# Reshaping a nanobody against a bacterial thiamine-binding domain protein

The starting design was a nanobody that set all three of its binding loops, the CDRs, against a bacterial thiamine-binding protein domain-containing protein.

Target: MAVVQISCTPLGEGSGGLSKFVAGCLQLVKESGLNYQLTPMGTILEGELDEIFALVRKMHESPFNAGAHRVSTLIKIDDRRDREHTMERKMRSVEEQLVE

Starting nanobody: QVQLQESGGGLVQPGGSLRLSCAASGFDFSFGIHGWVRQAPGEGREWVSAISSSGKSKYYADSVKGRFTIARDNVKNTLYLLMDSLKSDDTAVYYCARVLGGERGYPYEYAYWGQGTQVTVSS

Computed backbone of the complex, before any changes:
């Protein structure tokens, strides 16, 4: 289980144009199915690392598809796997976190 | 255009088994979490199961845990639900859907519903 903070910033865009880039990225986050939290510093994602990387790759690309010419993306990964046996047992036995 | 098509429903006796399939097209099926939702007559929609994009994480509602198994095939763009030990309470229309991500503390949403497949467990 990883917690990832991501901020995709299109560079050289006017401030009034940024809302479309944000909306496109949020749509991708929703379509990923991952739990998220919006913050002033970016988006916090929670999930399996490979799924998060797949989402991040699409989020980085999204502003270019909407007309941006330069994107700066910051990614911070906090991947907690205490002892592997402890982590594995927690993942199997504790929660079906679906609606939570 | 996005399409999800469920199949494999039918009439079974209590204790019987069914395997539902959902064929996906028109989008990148390998990206995202998919799941099954059911709706019994006169009831609201009830979440049944979900599976991560890789297939490594599988989630089940308490009412079906131990009896149902979810699976996906990202090469064939197909979602499955193997239902064993069926009970009359499992009678419903079953829908596959893409699970939309939710903010912490809020309910999940679903997108891209199929037309559903009827499962009837007759007494």
């Amino acid at each position: 289980m990883a917690v990832v903070q991501i901020s995709c910033t299109p560079l050289g865009e006017g401030s009034g144009g940024l809302s479309k880039f944000v909306a496109g990225c949020l749509q991708l986050v929703k379509e990923s199915g991952l739990n998220y939290q919006l913050t002033p510093m970016g988006t916090i994602l929670e999930g399996e690392l490979d799924e998060i990387f797949a989402l991040v790759r699409k989020m980085h690309e999204s502003p270019f598809n909407a007309g941006a010419h330069r994107v700066s993306t910051l990614i911070k990964i906090d991947d907690r796997r205490d002892r592997e046996h402890t982590m594995e047992r927690k993942m199997r036995s504790v929660e079906e976190q679906l609606v939570e | 255009q996005v399409q999800l098509q469920e199949s494999g429903g039918g009439l079974v006796q209590p204790g019987g088994s069914l395997r539902l399939s959902c064929a996906a097209s028109g989008f990148d099926f390998s990206f995202g979490i998919h799941g099954w939702v059911r709706q019994a007559p006169g009831e609201g929609r009830e979440w049944v199961s979900a599976i991560s994009s890789s297939g490594k994480s599988k989630y089940y509602a308490d009412s079906v845990k131990g009896r149902f198994t979810i699976a996906r095939d990202n090469v064939k763009n197909t979602l499955y639900l193997l239902m064993d030990s069926l009970k009359s309470d499992d009678t419903a229309v079953y829908y596959c859907a893409r699970v939309l991500g939710g903010e912490r503390g809020y309910p999940y949403e679903y997108a891209y519903w199929g037309q559903g497949t009827q499962v009837t467990v007759s007494s």

All structures and binding outcomes here were computed, not measured. Numbering runs sequentially along each chain, without an antibody scheme.

In CDR1, Phe31 lay against target helix residues Glu31, Ser32, Leu55 and Lys58, and Asp28 formed a salt bridge with that lysine. CDR2 serines hydrogen-bonded to target Glu48 and Glu51, while the CDR3 backbone paired with the target's at Lys30 and Tyr36.

Each design added script-chosen substitutions to the best sequence so far, called the template, and was compared with it.

## 1. S57F/L100T

S57F/L100T was predicted to bind worse. Phenylalanine lacks the hydroxyl that linked Ser57 to target Glu48, and threonine offers target Lys30 less nonpolar surface than Leu100 did. Either could have mattered, but the design could not be placed reliably.

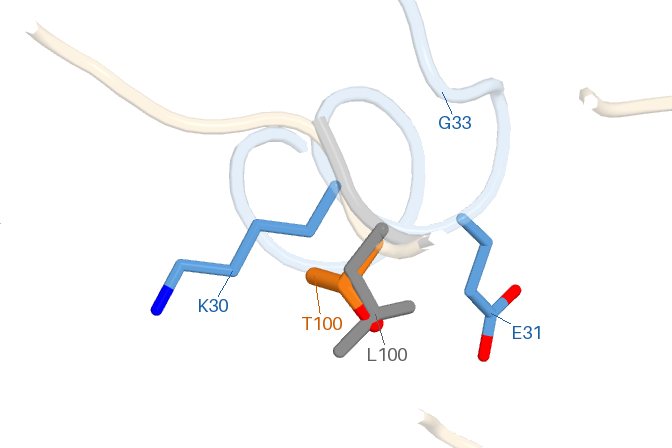
L100T overlaid on the template's pose near target Lys30, Glu31 and Gly33, with the old side chain gray, the new one orange and target residues blue. Here and below, any dashes link polar atoms that lie close in one sampled model; the text goes by what most predictions agree on, which may be fewer bonds.

## 2. G32N/E103M

G32N/E103M reduced predicted binding. Gly32 had grazed target Glu31 and Ser32, and Glu103 had rested against target Tyr36. Asparagine may have crowded the glycine's spot, though no dependable pose emerged to show it.

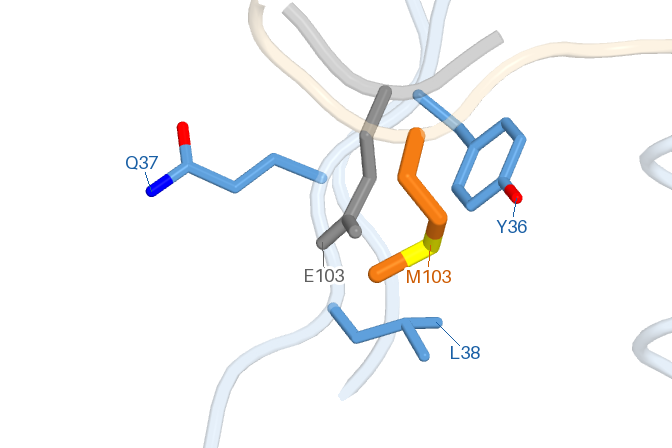
E103M overlaid on the template's pose beside target Tyr36, Gln37 and Leu38.

## 3. R98Y/L100Y/G101L/E103F

With R98Y/L100Y/G101L/E103F, the nanobody was predicted to bind worse. Its placement was uncertain, but this much hydrophobic bulk in CDR3 may have disturbed the backbone hydrogen bond between Gly101 and target Lys30.

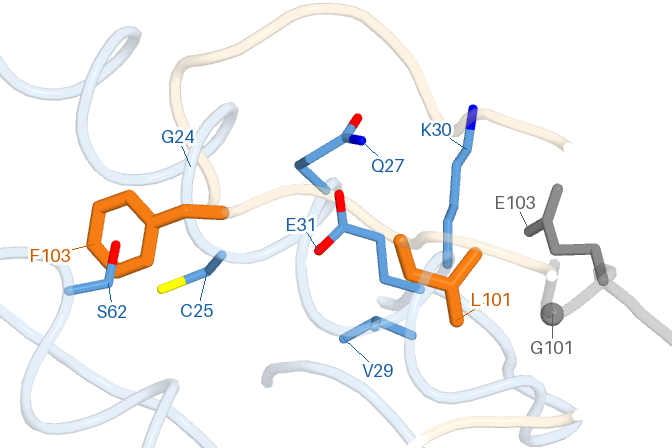
E103F and G101L overlaid on the template's pose near target Gln27, Val29 and Lys30.

## 4. L100Q/G102S/Y108N

Predicted binding was reduced by L100Q/G102S/Y108N. The original residues had engaged target Lys30, Tyr36 and Asn35, respectively. Losing the leucine and tyrosine packing was a plausible cost, although the new contacts could not be established.

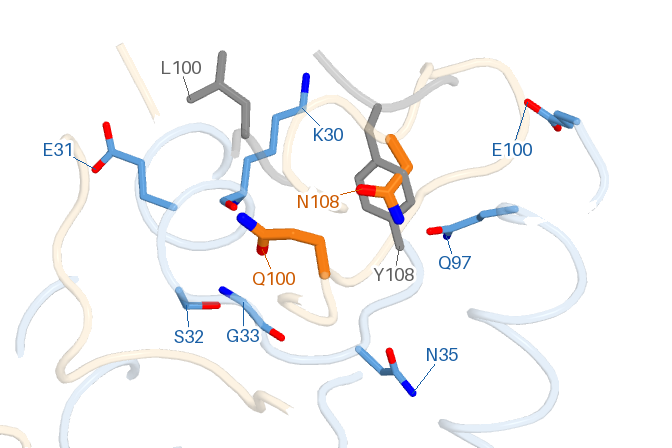
Y108N and L100Q with target Lys30, Gly33 and Asn35.

## 5. I33H/Y108R

I33H/Y108R was predicted to bind far better and became the template. Ile33 had simply leaned on target Gly33. His33 kept that contact and added hydrogen bonds to the Gly33 backbone and target Glu51. Arg108 gave up tyrosine's packing against target Asn35 but still hydrogen-bonded to it, and also reached the Gly33 backbone.

As the pose shifted, Ser52 switched from target Glu51 to Glu48, and Gly102 gained a backbone bond with target Leu34. The new hydrogen-bond donors probably suited this oxygen-rich patch, though neither substitution was tested alone.

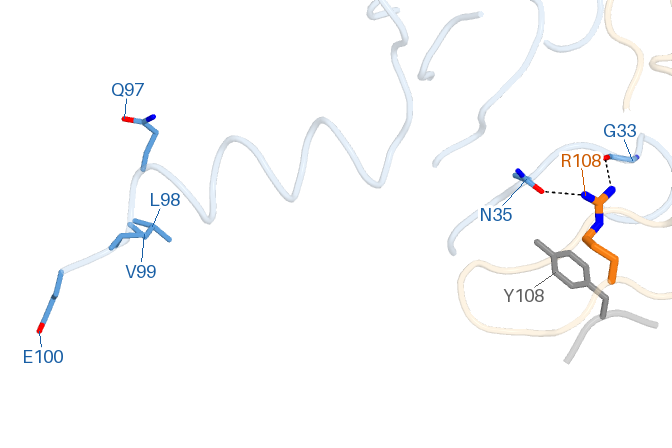
Y108R with target Gly33, Asn35 and Gln97 through Glu100.

## 6. H33Q/S54R/G101F

H33Q/S54R/G101F sharply reduced predicted binding. It replaced the histidine bridging target Gly33 and Glu51, a serine bonded to target Glu48, and the glycine paired with target Lys30. Without a trustworthy pose, disruption at any of these sites remained possible.

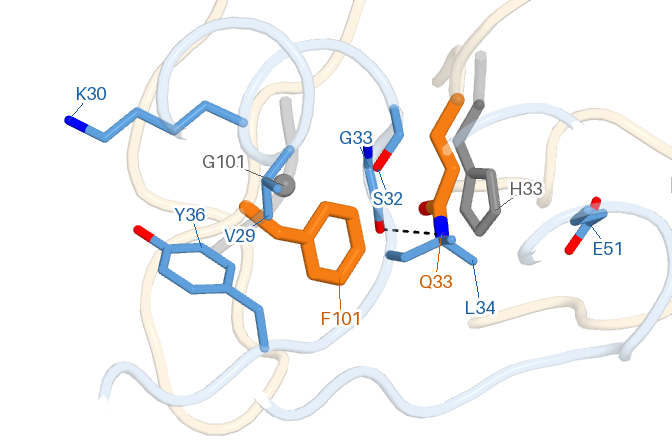
H33Q and G101F with target Lys30, Gly33 and Glu51.

## 7. F31Y/S57T/V99F

The F31Y/S57T/V99F design was predicted to bind worse. Tyr31 hydrogen-bonded to the backbone of target Leu28 but lost phenylalanine's contact with target Leu55. Thr57 preserved the bonds to target Glu48, and Phe99 reached target Met91. The pose moved and Gly102 lost its bond to target Leu34, so the losses apparently outweighed the gains.

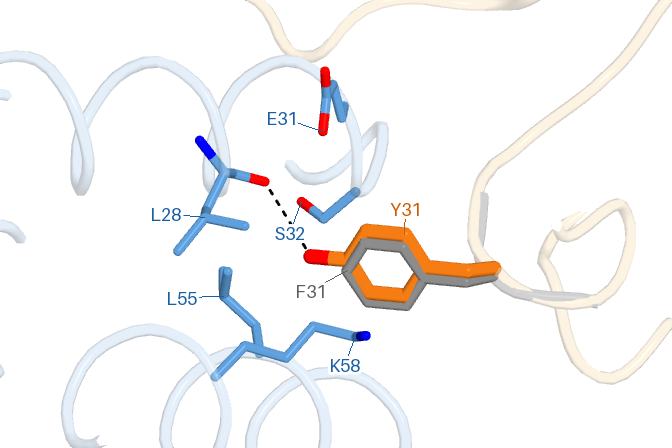
F31Y near target Leu28, Leu55 and Lys58, with the template overlaid on the new pose.

## 8. G32Y/H33T/L100N/E103Y

Predicted binding fell steeply with G32Y/H33T/L100N/E103Y. No clear binding arrangement emerged. Threonine was probably too short to span target Gly33 and Glu51 as His33 had, and replacing Glu103 put its hydrogen bond to the backbone of target Leu38 at risk.

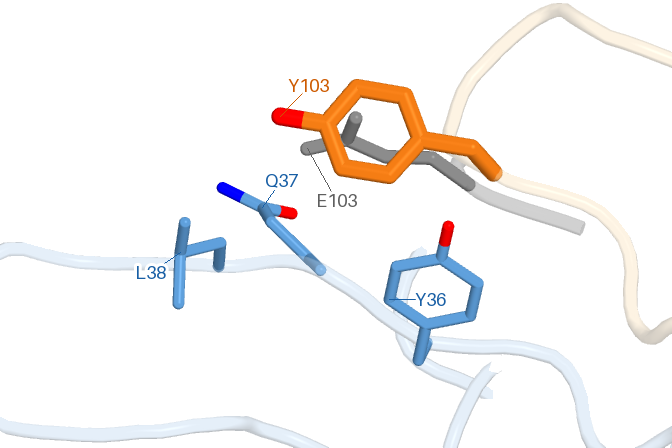
E103Y with target Tyr36, Gln37 and Leu38.

## 9. G32D/S57T/Y59R

G32D/S57T/Y59R was predicted to bind far worse. Gly32 and Tyr59 had made only glancing contacts, and the new pose was unresolved, so the contacts explained little. One possibility was repulsion between Asp32 and target Glu31.

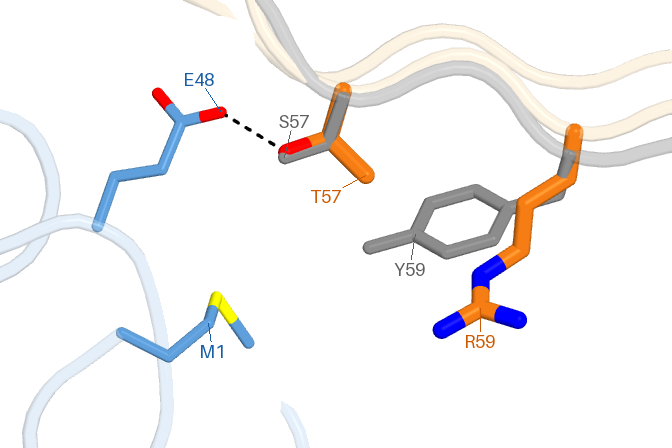
S57T and Y59R with target Met1 and Glu48.

## 10. G32H/H33K/S53E/S54Y

G32H/H33K/S53E/S54Y greatly reduced predicted binding. His33 and Ser53 had both hydrogen-bonded to target Glu51, and Ser54 to target Glu48. A glutamate at binder position 53 would bring like charges together, a plausible penalty that the uncertain model could not confirm.

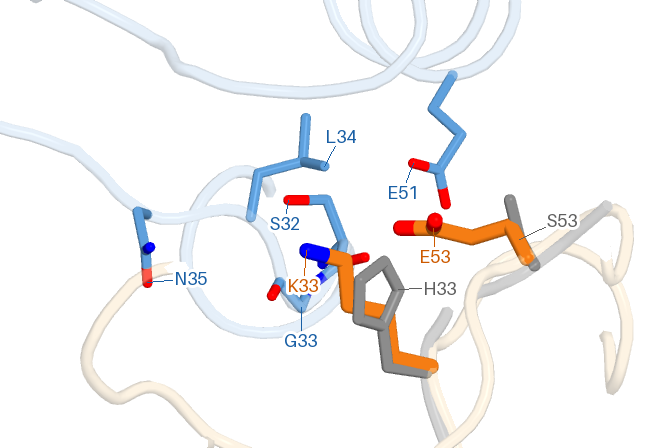
H33K and S53E overlaid on the template's pose near target Gly33 and Glu51.

## 11. S53T/Y59T/L100V/E103L

A design carrying S53T/Y59T/L100V/E103L was predicted to bind much worse. Leucine's side chain cannot reproduce Glu103's hydrogen bond to target Leu38, and threonine's extra methyl may have fitted poorly against target Glu51. The pose was too doubtful to tell.

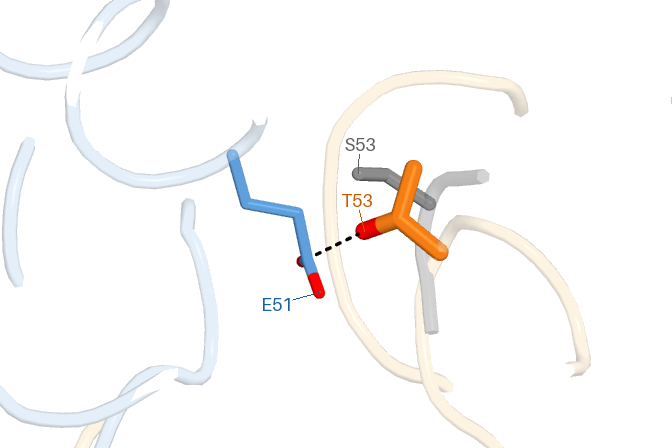
S53T beside target Glu51.

## 12. F31W/S53G/S54T/E103K

Predicted binding was reduced with F31W/S53G/S54T/E103K. Trp31 stayed on the target helices, trading Glu31 for Ala54, and Thr54 kept the bond to target Glu48. However, Gly53 retained only its backbone bond to target Glu51, Lys103 lost the bond to target Leu38 and merely brushed Tyr36, and Gly102 released target Leu34. The thinner hydrogen-bond network probably contributed.

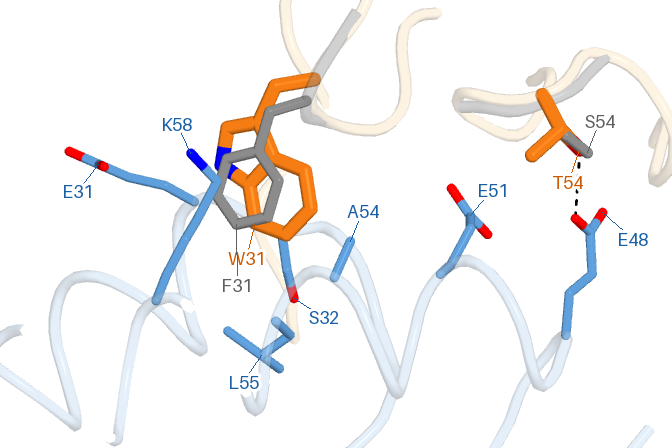
F31W and S54T with target Glu48, Glu51, Ala54 and Leu55.

## 13. H33V/S53W/L100R

H33V/S53W/L100R was predicted to bind worse. Val33 kept none of histidine's contacts. In a shifted pose, Trp53 took over target Ser32, Leu55 and Lys58 from Phe31, while Arg100 lay against target Lys30. New hydrogen bonds from the CDR2 serines apparently did not compensate.

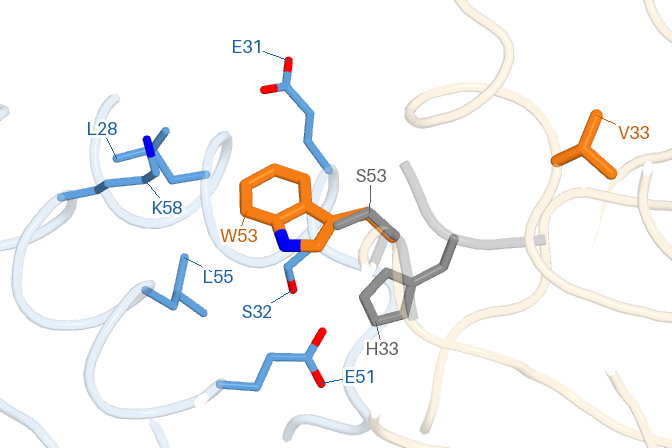
S53W and H33V near target Ser32, Glu51 and Leu55, with the template overlaid on the new pose.

## 14. F31E/Y59V

F31E/Y59V brought a large reduction in predicted binding. The binder's new Glu31 formed a salt bridge with target Lys58 but surrendered the ring's packing across the helices. Since Tyr59 had only skimmed target Met1, losing Phe31 was the likelier cause.

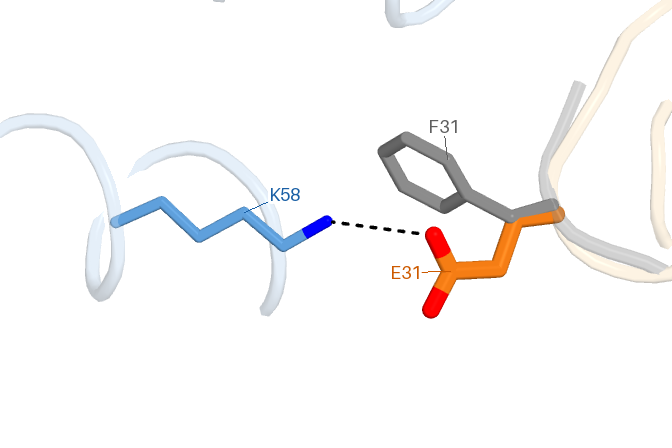
F31E beside target Lys58, with the template overlaid on the new pose.

## 15. S52R/S54Y/Y110F

S52R/S54Y/Y110F improved predicted binding, and all three substitutions were carried forward. Where Ser52 had hydrogen-bonded to target Glu48, Arg52 formed salt bridges with both Glu48 and Glu51. Tyr54 exchanged serine's bond to Glu48 for packing against target Asp50 and Glu51.

Binder position 110 made no lasting contact before or after, and the shifted pose cost Gly102 its bond to target Leu34. Positive charge and broader coverage of the acidic patch were the likely benefits.

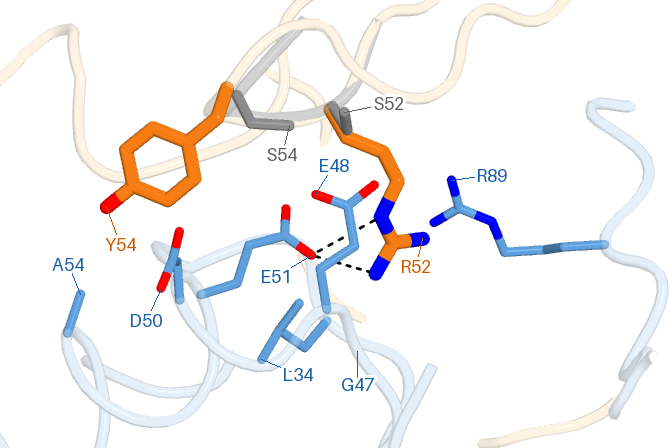
S52R and S54Y near target Glu48, Asp50 and Glu51, with the previous template overlaid on the new pose.

## 16. D28E/S57T/P107R/R108K

D28E/S57T/P107R/R108K was predicted to bind better and became the template. Glu28, Thr57 and Lys108 kept their predecessors' links to target Lys58, Glu48 and Gly33, respectively. Arg107, like the proline, found no consistent partner, and Phe31 lost a contact with target Ala54. The contacts did not explain this gain.

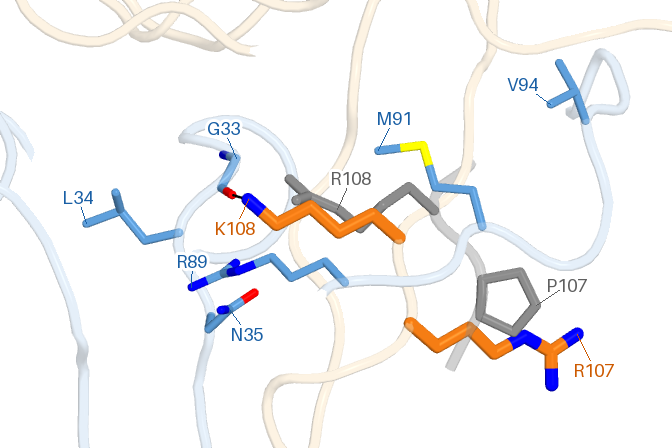
R108K and P107R with target Gly33, Asn35 and Met91.

## 17. G101A/G102L

Predicted binding was greatly reduced by G101A/G102L. The glycines' backbone bonds to target Lys30 and Tyr36 both disappeared. The pose shifted, His33 lost its hydrogen bonds, and Glu103 came away from Tyr36. The added side chains probably kept CDR3 from lying close along the target.

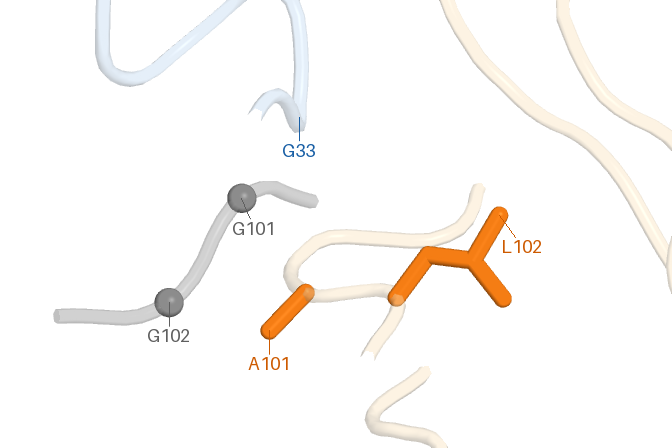
G101A and G102L near target Gly33, with the template overlaid on the new pose.

## 18. G102S/F110Y

G102S/F110Y left predicted binding essentially unchanged, and the template was kept. Ser102 preserved the backbone bond to target Tyr36, suggesting room for a small side chain. In a shifted pose, Tyr110 lacked the contact Phe110 had by now made with target Met91, and Arg98 lost a bond to the backbone of target Glu31. Neither contact appeared essential.

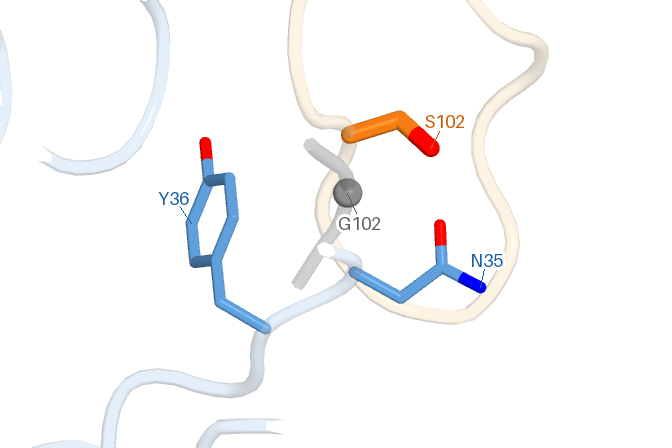
G102S with target Asn35 and Tyr36.

## What this target wants from a binder

Design 16 was the best overall, with a confidently modelled interface and far better predicted binding than the start. It carried D28E/I33H/S52R/S54Y/S57T/P107R/Y108K/Y110F.

Final nanobody: QVQLQESGGGLVQPGGSLRLSCAASGFEFSFGHHGWVRQAPGEGREWVSAIRSYGKTKYYADSVKGRFTIARDNVKNTLYLLMDSLKSDDTAVYYCARVLGGERGYRKEFAYWGQGTQVTVSS

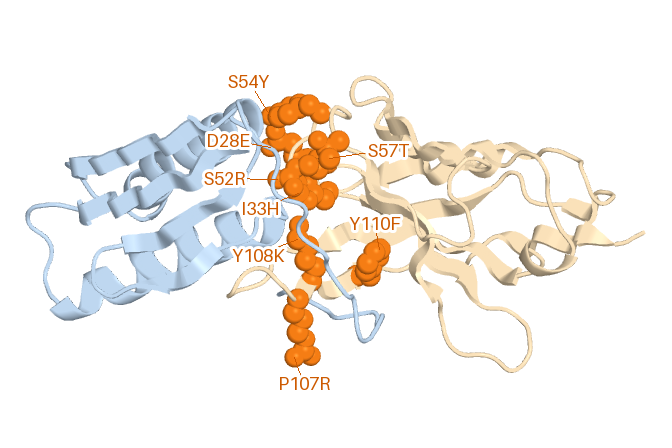
The final complex, with the target pale blue, the binder pale orange and side chains that differ from the start as orange spheres.

In CDR1, the predictions favored phenylalanine at position 31 against the target helices, an acidic residue at 28 facing target Lys58, and histidine at 33 bridging target Gly33 and Glu51. Every design that replaced Phe31 or His33 fared worse, although each also carried other substitutions.

Against the target's acidic Glu48, Asp50 and Glu51, they favored positive charge and hydrogen-bond donors in CDR2: Arg52 and Lys56 for salt bridges, small hydroxyl side chains at 53 and 57, and Tyr54 for packing.

In CDR3, they favored backbone pairing with target Lys30 and Tyr36, with glycine at 101 and glycine or serine at 102. Glu103 reached the backbone of target Leu38, and lysine or arginine at 108 reached that of target Gly33.

The predictions argued against bulk at binder positions 101 and 102, a charge in place of Phe31, and giving up the hydrogen bonds of Ser53 or Glu103. More tentatively, they also favored leaving Gly32 alone.